# Editing a minibinder against a Penicillium AA1-like protein

The starting design is a 94-residue minibinder that rests its second and third helices against an AA1-like domain-containing protein from Penicillium, on a patch made mostly of loops.

Target sequence: MKFITIATTLAAASAAVAAPHTAKRDLRPISLTSLAADYYDQTPPASTTVSFQLSDPNTNIETACDAVWSVGGAGTTKYNCSDHTYQLNFPNGIYNIEDFMIQISRPDGSESGKARAYGNDWKCEKKDGYPSESCRWDGVFHVGVSK

Starting design: MKETAKQKIKTLEELMRSADNDKQRYYFRNLRAYFRFIYKKLSAGESVKLDALQLAGLEALIAAEDEMKATLNAEKREKLVAAIEILREVVAAQ

The predicted pose of the binder on its target:
Amino acid sequence: MKFITIATTLAAASAAVAAPHTAKRDLRPISLTSLAADYYDQTPPASTTVSFQLSDPNTNIETACDAVWSVGGAGTTKYNCSDHTYQLNFPNGIYNIEDFMIQISRPDGSESGKARAYGNDWKCEKKDGYPSESCRWDGVFHVGVSK
Amino acid sequence: MKETAKQKIKTLEELMRSADNDKQRYYFRNLRAYFRFIYKKLSAGESVKLDALQLAGLEALIAAEDEMKATLNAEKREKLVAAIEILREVVAAQ
Repeated sequence: MKFITIATTLAAASAAVAAPHTAKRDLRPISLTSLAADYYDQTPPASTTVSFQLSDPNTNIETACDAVWSVGGAGTTKYNCSDHTYQLNFPNGIYNIEDFMIQISRPDGSESGKARAYGNDWKCEKKDGYPSESCRWDGVFHVGVSK
Repeated sequence: MKETAKQKIKTLEELMRSADNDKQRYYFRNLRAYFRFIYKKLSAGESVKLDALQLAGLEALIAAEDEMKATLNAEKREKLVAAIEILREVVAAQ
């Protein structure tokens, strides 16, 4: 497996500003609630779980999504959401649970976007146990999408 | 093997502390997790057997050696090569 150097990505906030009267190509951001990540390294291989509830105002779909990321595993697993309605990807991997990129797309190519989990709203707590670190997004996490 | 695993744990902790970026640090931390597992099994008088996920993860870390070496100075590279040689032996024994 190749390691990918983490690159700074576009801030999610700019994509979340879609408003009435925008161009027809502009889609409303997808909303993630209960966005959570847990990092496990007490036994190999180390892994990170990511979970959230997804609400898409463009399709009126609501679904639950889960993923497990690890080196050499299914870190770029397609169809991580119920009924294969959305794909979840980590384009730069999760080499730091406190700062990583989340990519969400539709299998048919009608929507794709990415947003960065980091900063003051990404509340992380290091633990001496299992998991060894947990992060929770405070509020609604917005993913700006386009075709 | 038990004492070797203990030595590699310490070496990987040093590599983690001096890592240049998150990817290097994660890689060394993951290798250390394998040596900790090996040390624990051998200390309990058990053989080192990896389940399917553990084996796949270890093979991925071994496969990434060349890419990771390219980011390291000669001293760190030598330490990484030595650690990976031990882990290749563990894979071969499965």

Helix 2 supplies most of the interface. Its D22 and K23 meet the target's Y95, and its Y26 lies against a largely aromatic cluster. Further along, R29 pairs with the target's D41, and Y34 and F37 cover the target loop containing P44 and P45. Helix 3 adds Q54 and L61.

All structures and outcomes here come from computer prediction, and none has been measured in a lab. Each design edits the binder, starting from the best design so far.

1. What does R29K/Y34Q do? In helix 2, R29 touches the target's Y39 and forms a salt bridge with its D41, while Y34 lies against the target's P44 and P45. Predicted affinity stays about level, and the edits are not kept. K29 retains only the Y39 contact and Q34 only the P44 contact, and the binder's N30 and Q54 lose their hydrogen bonds to the target backbone. The contacts don't explain why this costs so little.

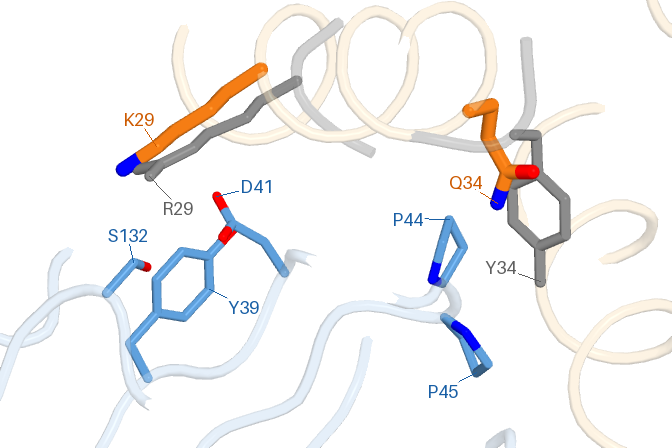
R29K/Y34Q, with old side chains in gray, new ones in orange, and target residues Y39, D41, P44 and P45 in blue. Each close-up shows one of several predicted models, with close polar atoms joined by dashes; only those that persist from model to model count as bonds in the text.

2. How does D22V/Y26I fare? D22 touches the target's Y95 and hydrogen bonds to its N96, and Y26 sits against the target's Y39, W69, V71 and Y95. Computed binding goes down sharply. The binder cannot be placed reliably, so there are no new contacts to read. The loss of D22's polar group may matter, as may putting two beta-branched residues into a helix.

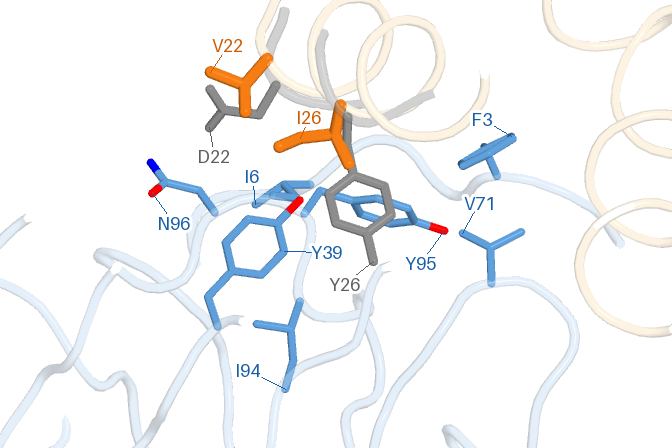
D22V/Y26I overlaid on the earlier design's pose, with target residues Y39, V71, Y95 and N96.

3. What happens with A60E? In helix 3, A60 only grazes the target's V71 and G72. The design scores about the same as the start, so alanine stays. The longer glutamate rests against the target's G72, but its charge gains no partner, which may be why the contact adds little.

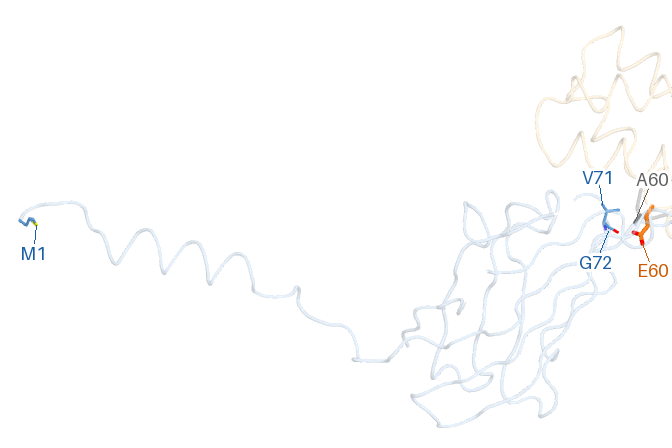
A60E with target residues M1, V71 and G72.

4. Does L53S change the picture? L53, also in helix 3, lightly brushes the target's P45. Computed binding hardly moves, and the edit is set aside. Serine brushes the same proline, while the binder's A60 settles against the target's G72. A large hydrophobic side chain seems unnecessary at this edge.

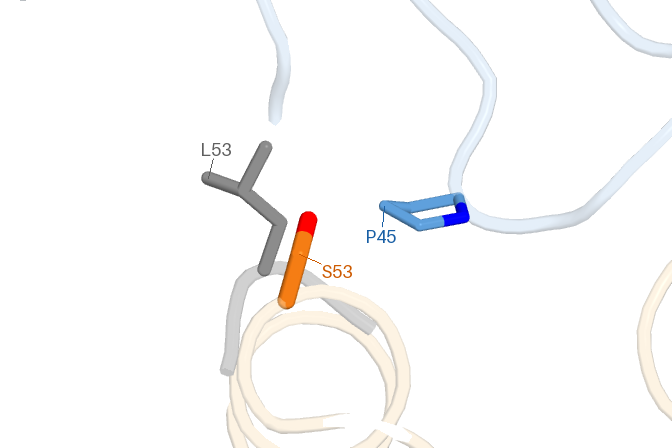
L53S beside target residue P45.

5. What comes of Y26F/A64R? Y26 contacts the target's Y39, W69, V71 and Y95, whereas A64 in helix 3 has no lasting contact. This design is expected to be a weaker binder. F26 keeps the same neighbours, and R64 skims the target's Y95. The binder even gains a hydrogen bond from R29 to the target's S132 and a salt bridge from R32 to the target's D41. The contacts don't account for the decline, and neither edit can be singled out.

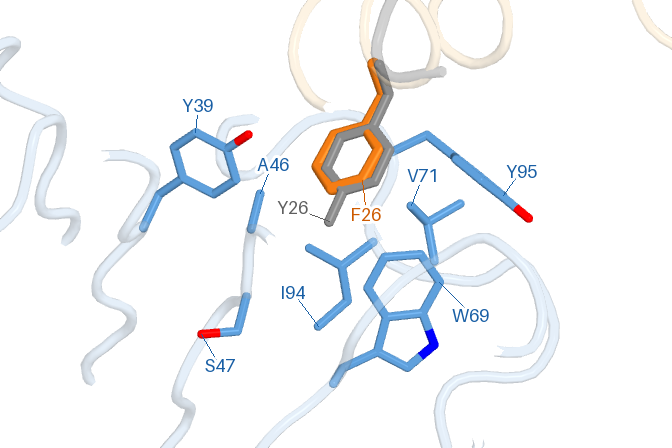
Y26F among target residues Y39, W69, V71 and Y95.

6. Where does Y34E/E67R lead? Y34 covers the target's P44 and P45, and E67 in helix 3 has no regular partner on the target. Predicted affinity falls steeply. The binder shifts, with E34 keeping only the P44 contact and R67 finding none. Y26 loses the target's V71, and N30 moves its hydrogen bond from the target's A46 backbone to its Y39. Since glutamine at 34 is tolerated in design 1, the changed charges are likelier causes than the missing ring.

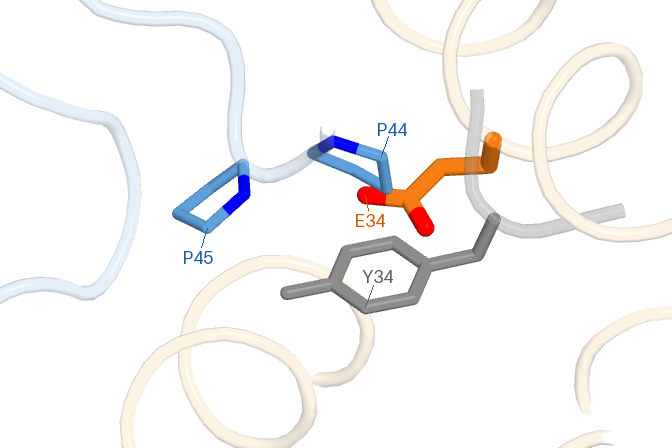
Y34E beside target residues P44 and P45.

7. What about D22V/R29Y? D22 hydrogen bonds to the target's N96 and touches its Y95, while R29 meets the target's Y39 and D41. The design scores far below the start, and its position on the target is too uncertain to describe. Valine cannot make D22's hydrogen bond, nor tyrosine R29's salt bridge. Design 1 does without that bridge, so suspicion leans toward D22V, though it is not tested alone.

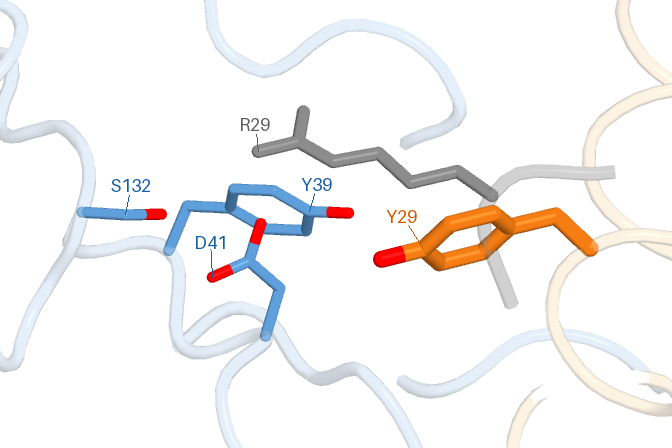
R29Y with target residues Y39, D41 and S132.

8. How does the binder respond to K23S/Q54V? K23 lies against the target's Y95, and Q54 hydrogen bonds to the backbone of the target's P44. Predicted affinity decreases greatly. In a shifted pose, S23 just reaches the target's N96, and V54 touches its P44 and P45. D22 loses its usual partners and ends up near the target's like-charged E98, while Y26 trades the target's W69 for its N96 and I97. Either original residue may help hold the helices in register.

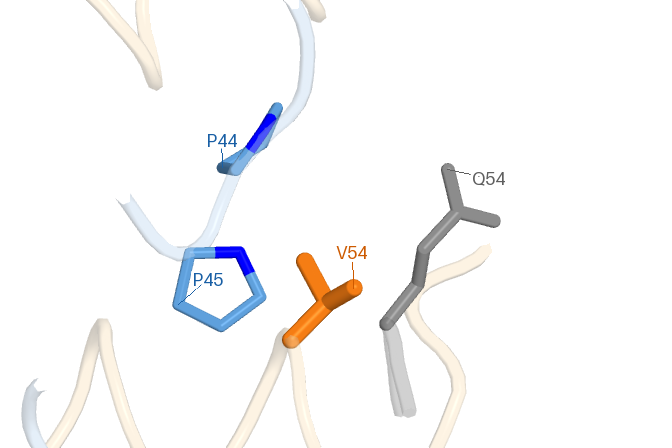
Q54V beside target residues P44 and P45.

9. What does K23G do alone? It removes the helix 2 side chain that rests on the target's Y95. Computed binding drops a long way. Glycine loses that contact and makes only a glancing one with the target's F3. Lysine's long carbon chain probably suits the tyrosine ring, and glycine may also loosen the helix.

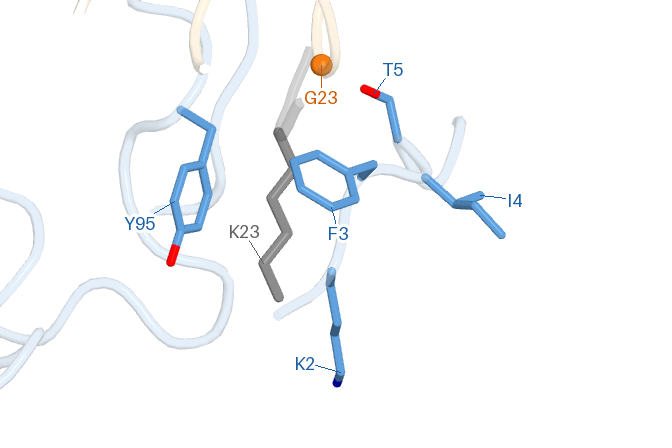
K23G with target residues K2, F3 and Y95.

10. Does E67L make a difference? E67 sits in helix 3 without a persistent target contact. Predicted affinity is essentially unchanged, and glutamate stays. Leucine does not engage the target either, which suggests that it has nothing to bury against from here.

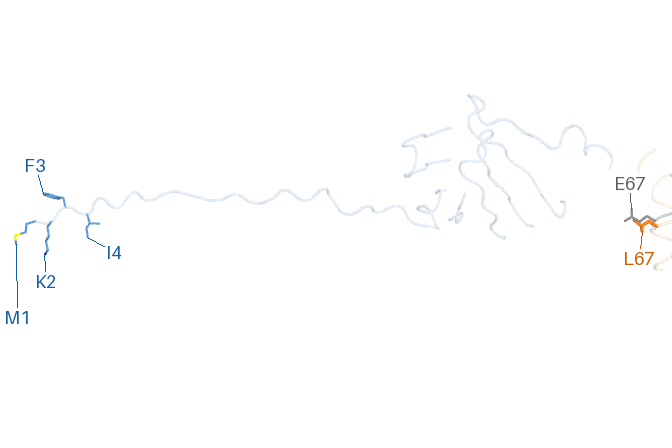
E67L with target residues M1, K2, F3 and I4.

11. How does D22Q/Y26I turn out? D22 meets the target's Y95 and N96, and Y26 the cluster around the target's W69. The result is expected to be a much weaker binder, with no dependable pose. Glutamine is polar and favours helices more than valine does, yet the outcome echoes design 2. The cause could be losing aspartate, adding isoleucine, or both.

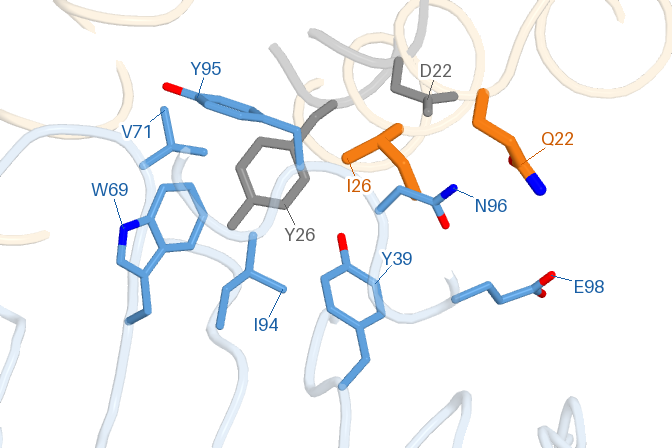
D22Q/Y26I with target residues Y39, W69, V71, Y95 and N96.

12. What follows from L61N? L61 reaches from helix 3 to the target's V71. Predicted affinity falls. Asparagine makes no stable contact with the target, and the likely reason is that a polar amide is a poor substitute for leucine against a hydrophobic valine.

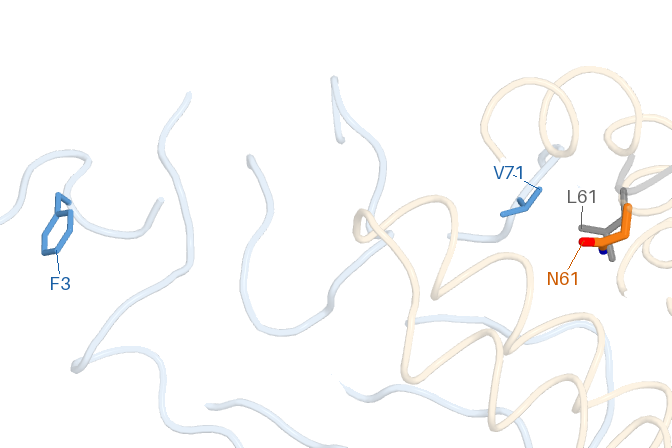
L61N with target residues F3 and V71.

13. And K69S? K69, in helix 3, does not engage the target. The design scores level with the start, which remains the best design so far. Serine makes no contact either, so the position probably lies too far from the interface to matter.

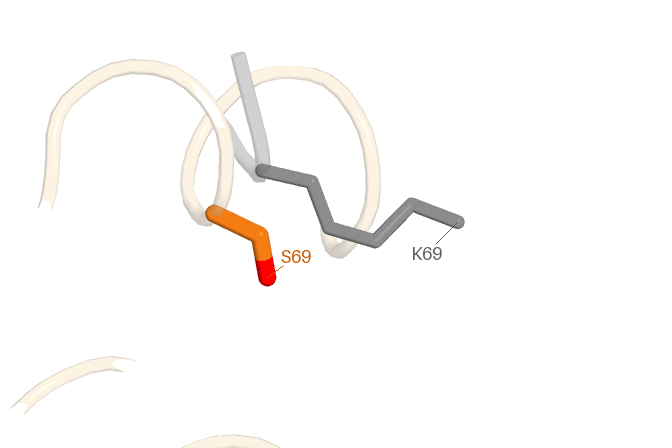
K69S, with no target residue near enough to be drawn.

14. What is the effect of N30S/K40R? In helix 2, N30 hydrogen bonds to the backbone of the target's A46, while K40 has no consistent partner. Computed binding goes up, and both edits are carried forward. S30 only grazes the target's A46, but R40 now hydrogen bonds to the backbone of its Q42. Arginine's longer reach may help secure this loop, although the gain belongs to the pair of edits.

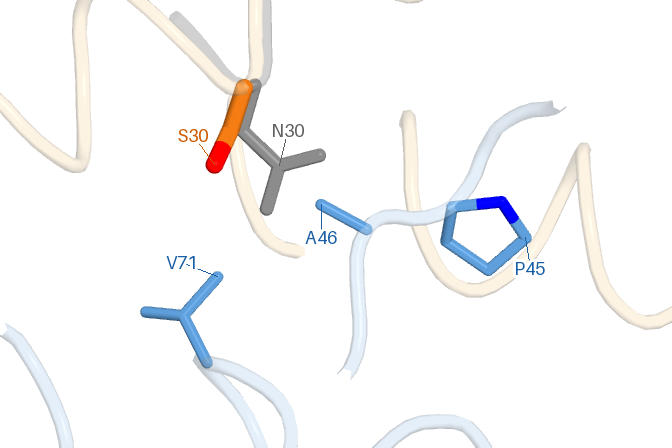
N30S with target residues P45, A46 and V71.

15. What does D22Y/Q54L bring? Both old residues make hydrogen bonds, D22 to the target's N96 and Q54 to its P44 backbone. The design scores far below the best design so far. Y22 and L54 touch those same partners without the bonds, and Y22 lacks the contact with the target's Y95. New packing of R29 and A33 against the target's D41 and P44, respectively, does not compensate. At least one of the lost interactions probably matters more than added bulk.

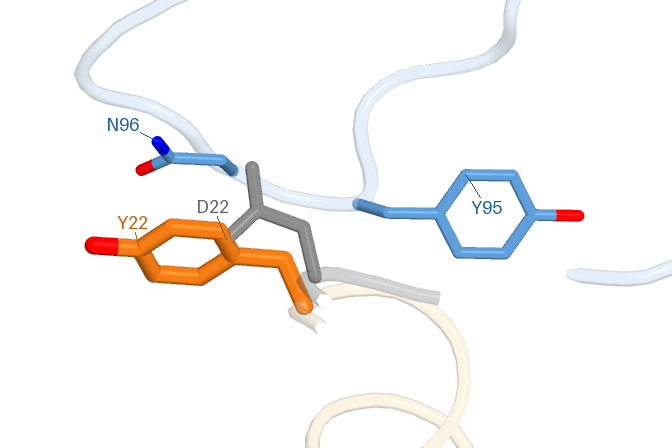
D22Y beside target residues Y95 and N96.

16. How does F37Y compare? F37 in helix 2 rests on the target's P44. Predicted affinity holds steady, so phenylalanine stays. Tyrosine covers the same proline, and the binder's Q54 picks up a contact with the target's P45. The ring appears to do the work, with little help from the hydroxyl.

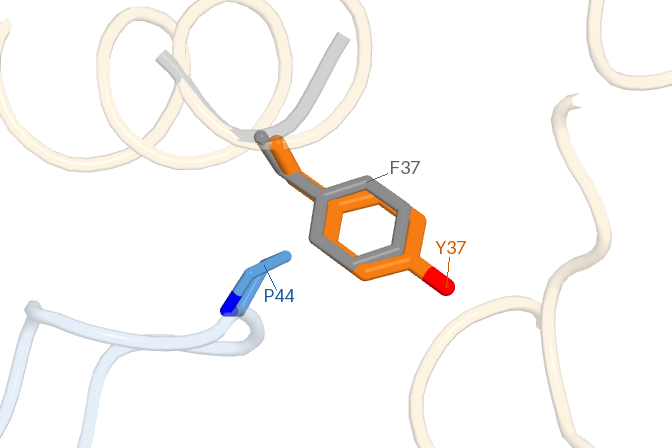
F37Y beside target residue P44.

17. What happens with Y26L? Y26 lies against the target's Y39, W69, V71 and Y95. Predicted affinity rises, making this the best design so far. Leucine keeps all those neighbours. Elsewhere, R32 forms a salt bridge with the target's D41, A33 meets its P44, and A60 meets its G72. A smaller hydrophobic residue that suits a helix may let the whole binder settle closer.

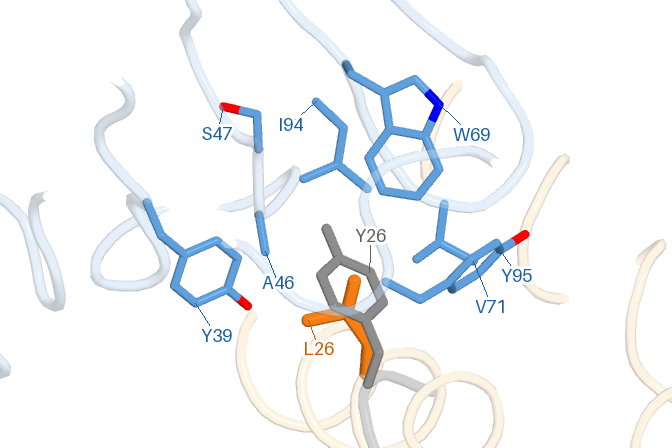
Y26L among target residues Y39, W69, V71 and Y95.

18. Where does L26A/R40Q land? L26 contacts that same target cluster, and R40 hydrogen bonds to the target's Q42 backbone. Computed binding is about the same, and the edits are not kept. A26 touches only the target's Y95, and Q40 scarcely reaches its Q42. The thinner contacts don't explain the outcome, but it suggests that neither a large residue at 26 nor the R40 bond is essential.

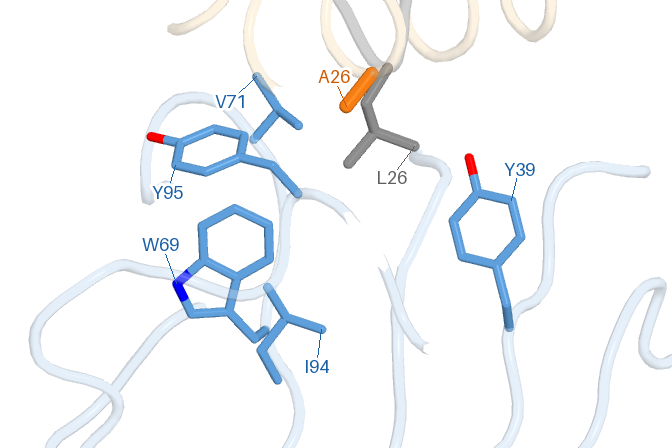
L26A among target residues Y39, W69, V71 and Y95.

The best design overall is design 17, which carries Y26L/N30S/K40R. Its interface is modelled with confidence, and it is expected to be a much stronger binder than the start.

Final design: MKETAKQKIKTLEELMRSADNDKQRLYFRSLRAYFRFIYRKLSAGESVKLDALQLAGLEALIAAEDEMKATLNAEKREKLVAAIEILREVVAAQ

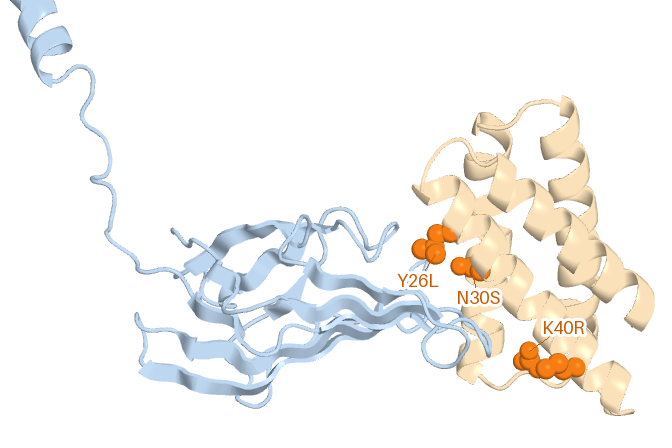
The whole final complex, with the target in pale blue, the binder in pale orange, and the side chains changed by Y26L/N30S/K40R as orange spheres.

So what does this target want from a binder? The predictions favor a helix running from the target's Y95 and N96 to its P44 loop, with a neighbouring helix covering its V71. The clearest evidence comes from single edits, which support lysine at binder position 23 against the target's Y95, leucine at 61 against its V71, and leucine over tyrosine at 26 against its aromatic cluster. Serine at 30 and arginine at 40 are favored together.

The predictions also favor keeping the binder's hydrogen-bonding D22 and Q54. Every design that replaces either has much lower predicted affinity, though always with another edit present. Either phenylalanine or tyrosine serves at binder position 37 over the target's P44, and positions 53, 60, 67 and 69 each tolerate the single edit tried there.

The edits to avoid are glycine at 23 and a small polar residue such as asparagine at 61. Y26I is suspect but never isolated, and the pairs Y34E/E67R and Y26F/A64R both lower computed binding. Extra contacts alone are a poor guide, since several designs gain them with no rise in predicted affinity.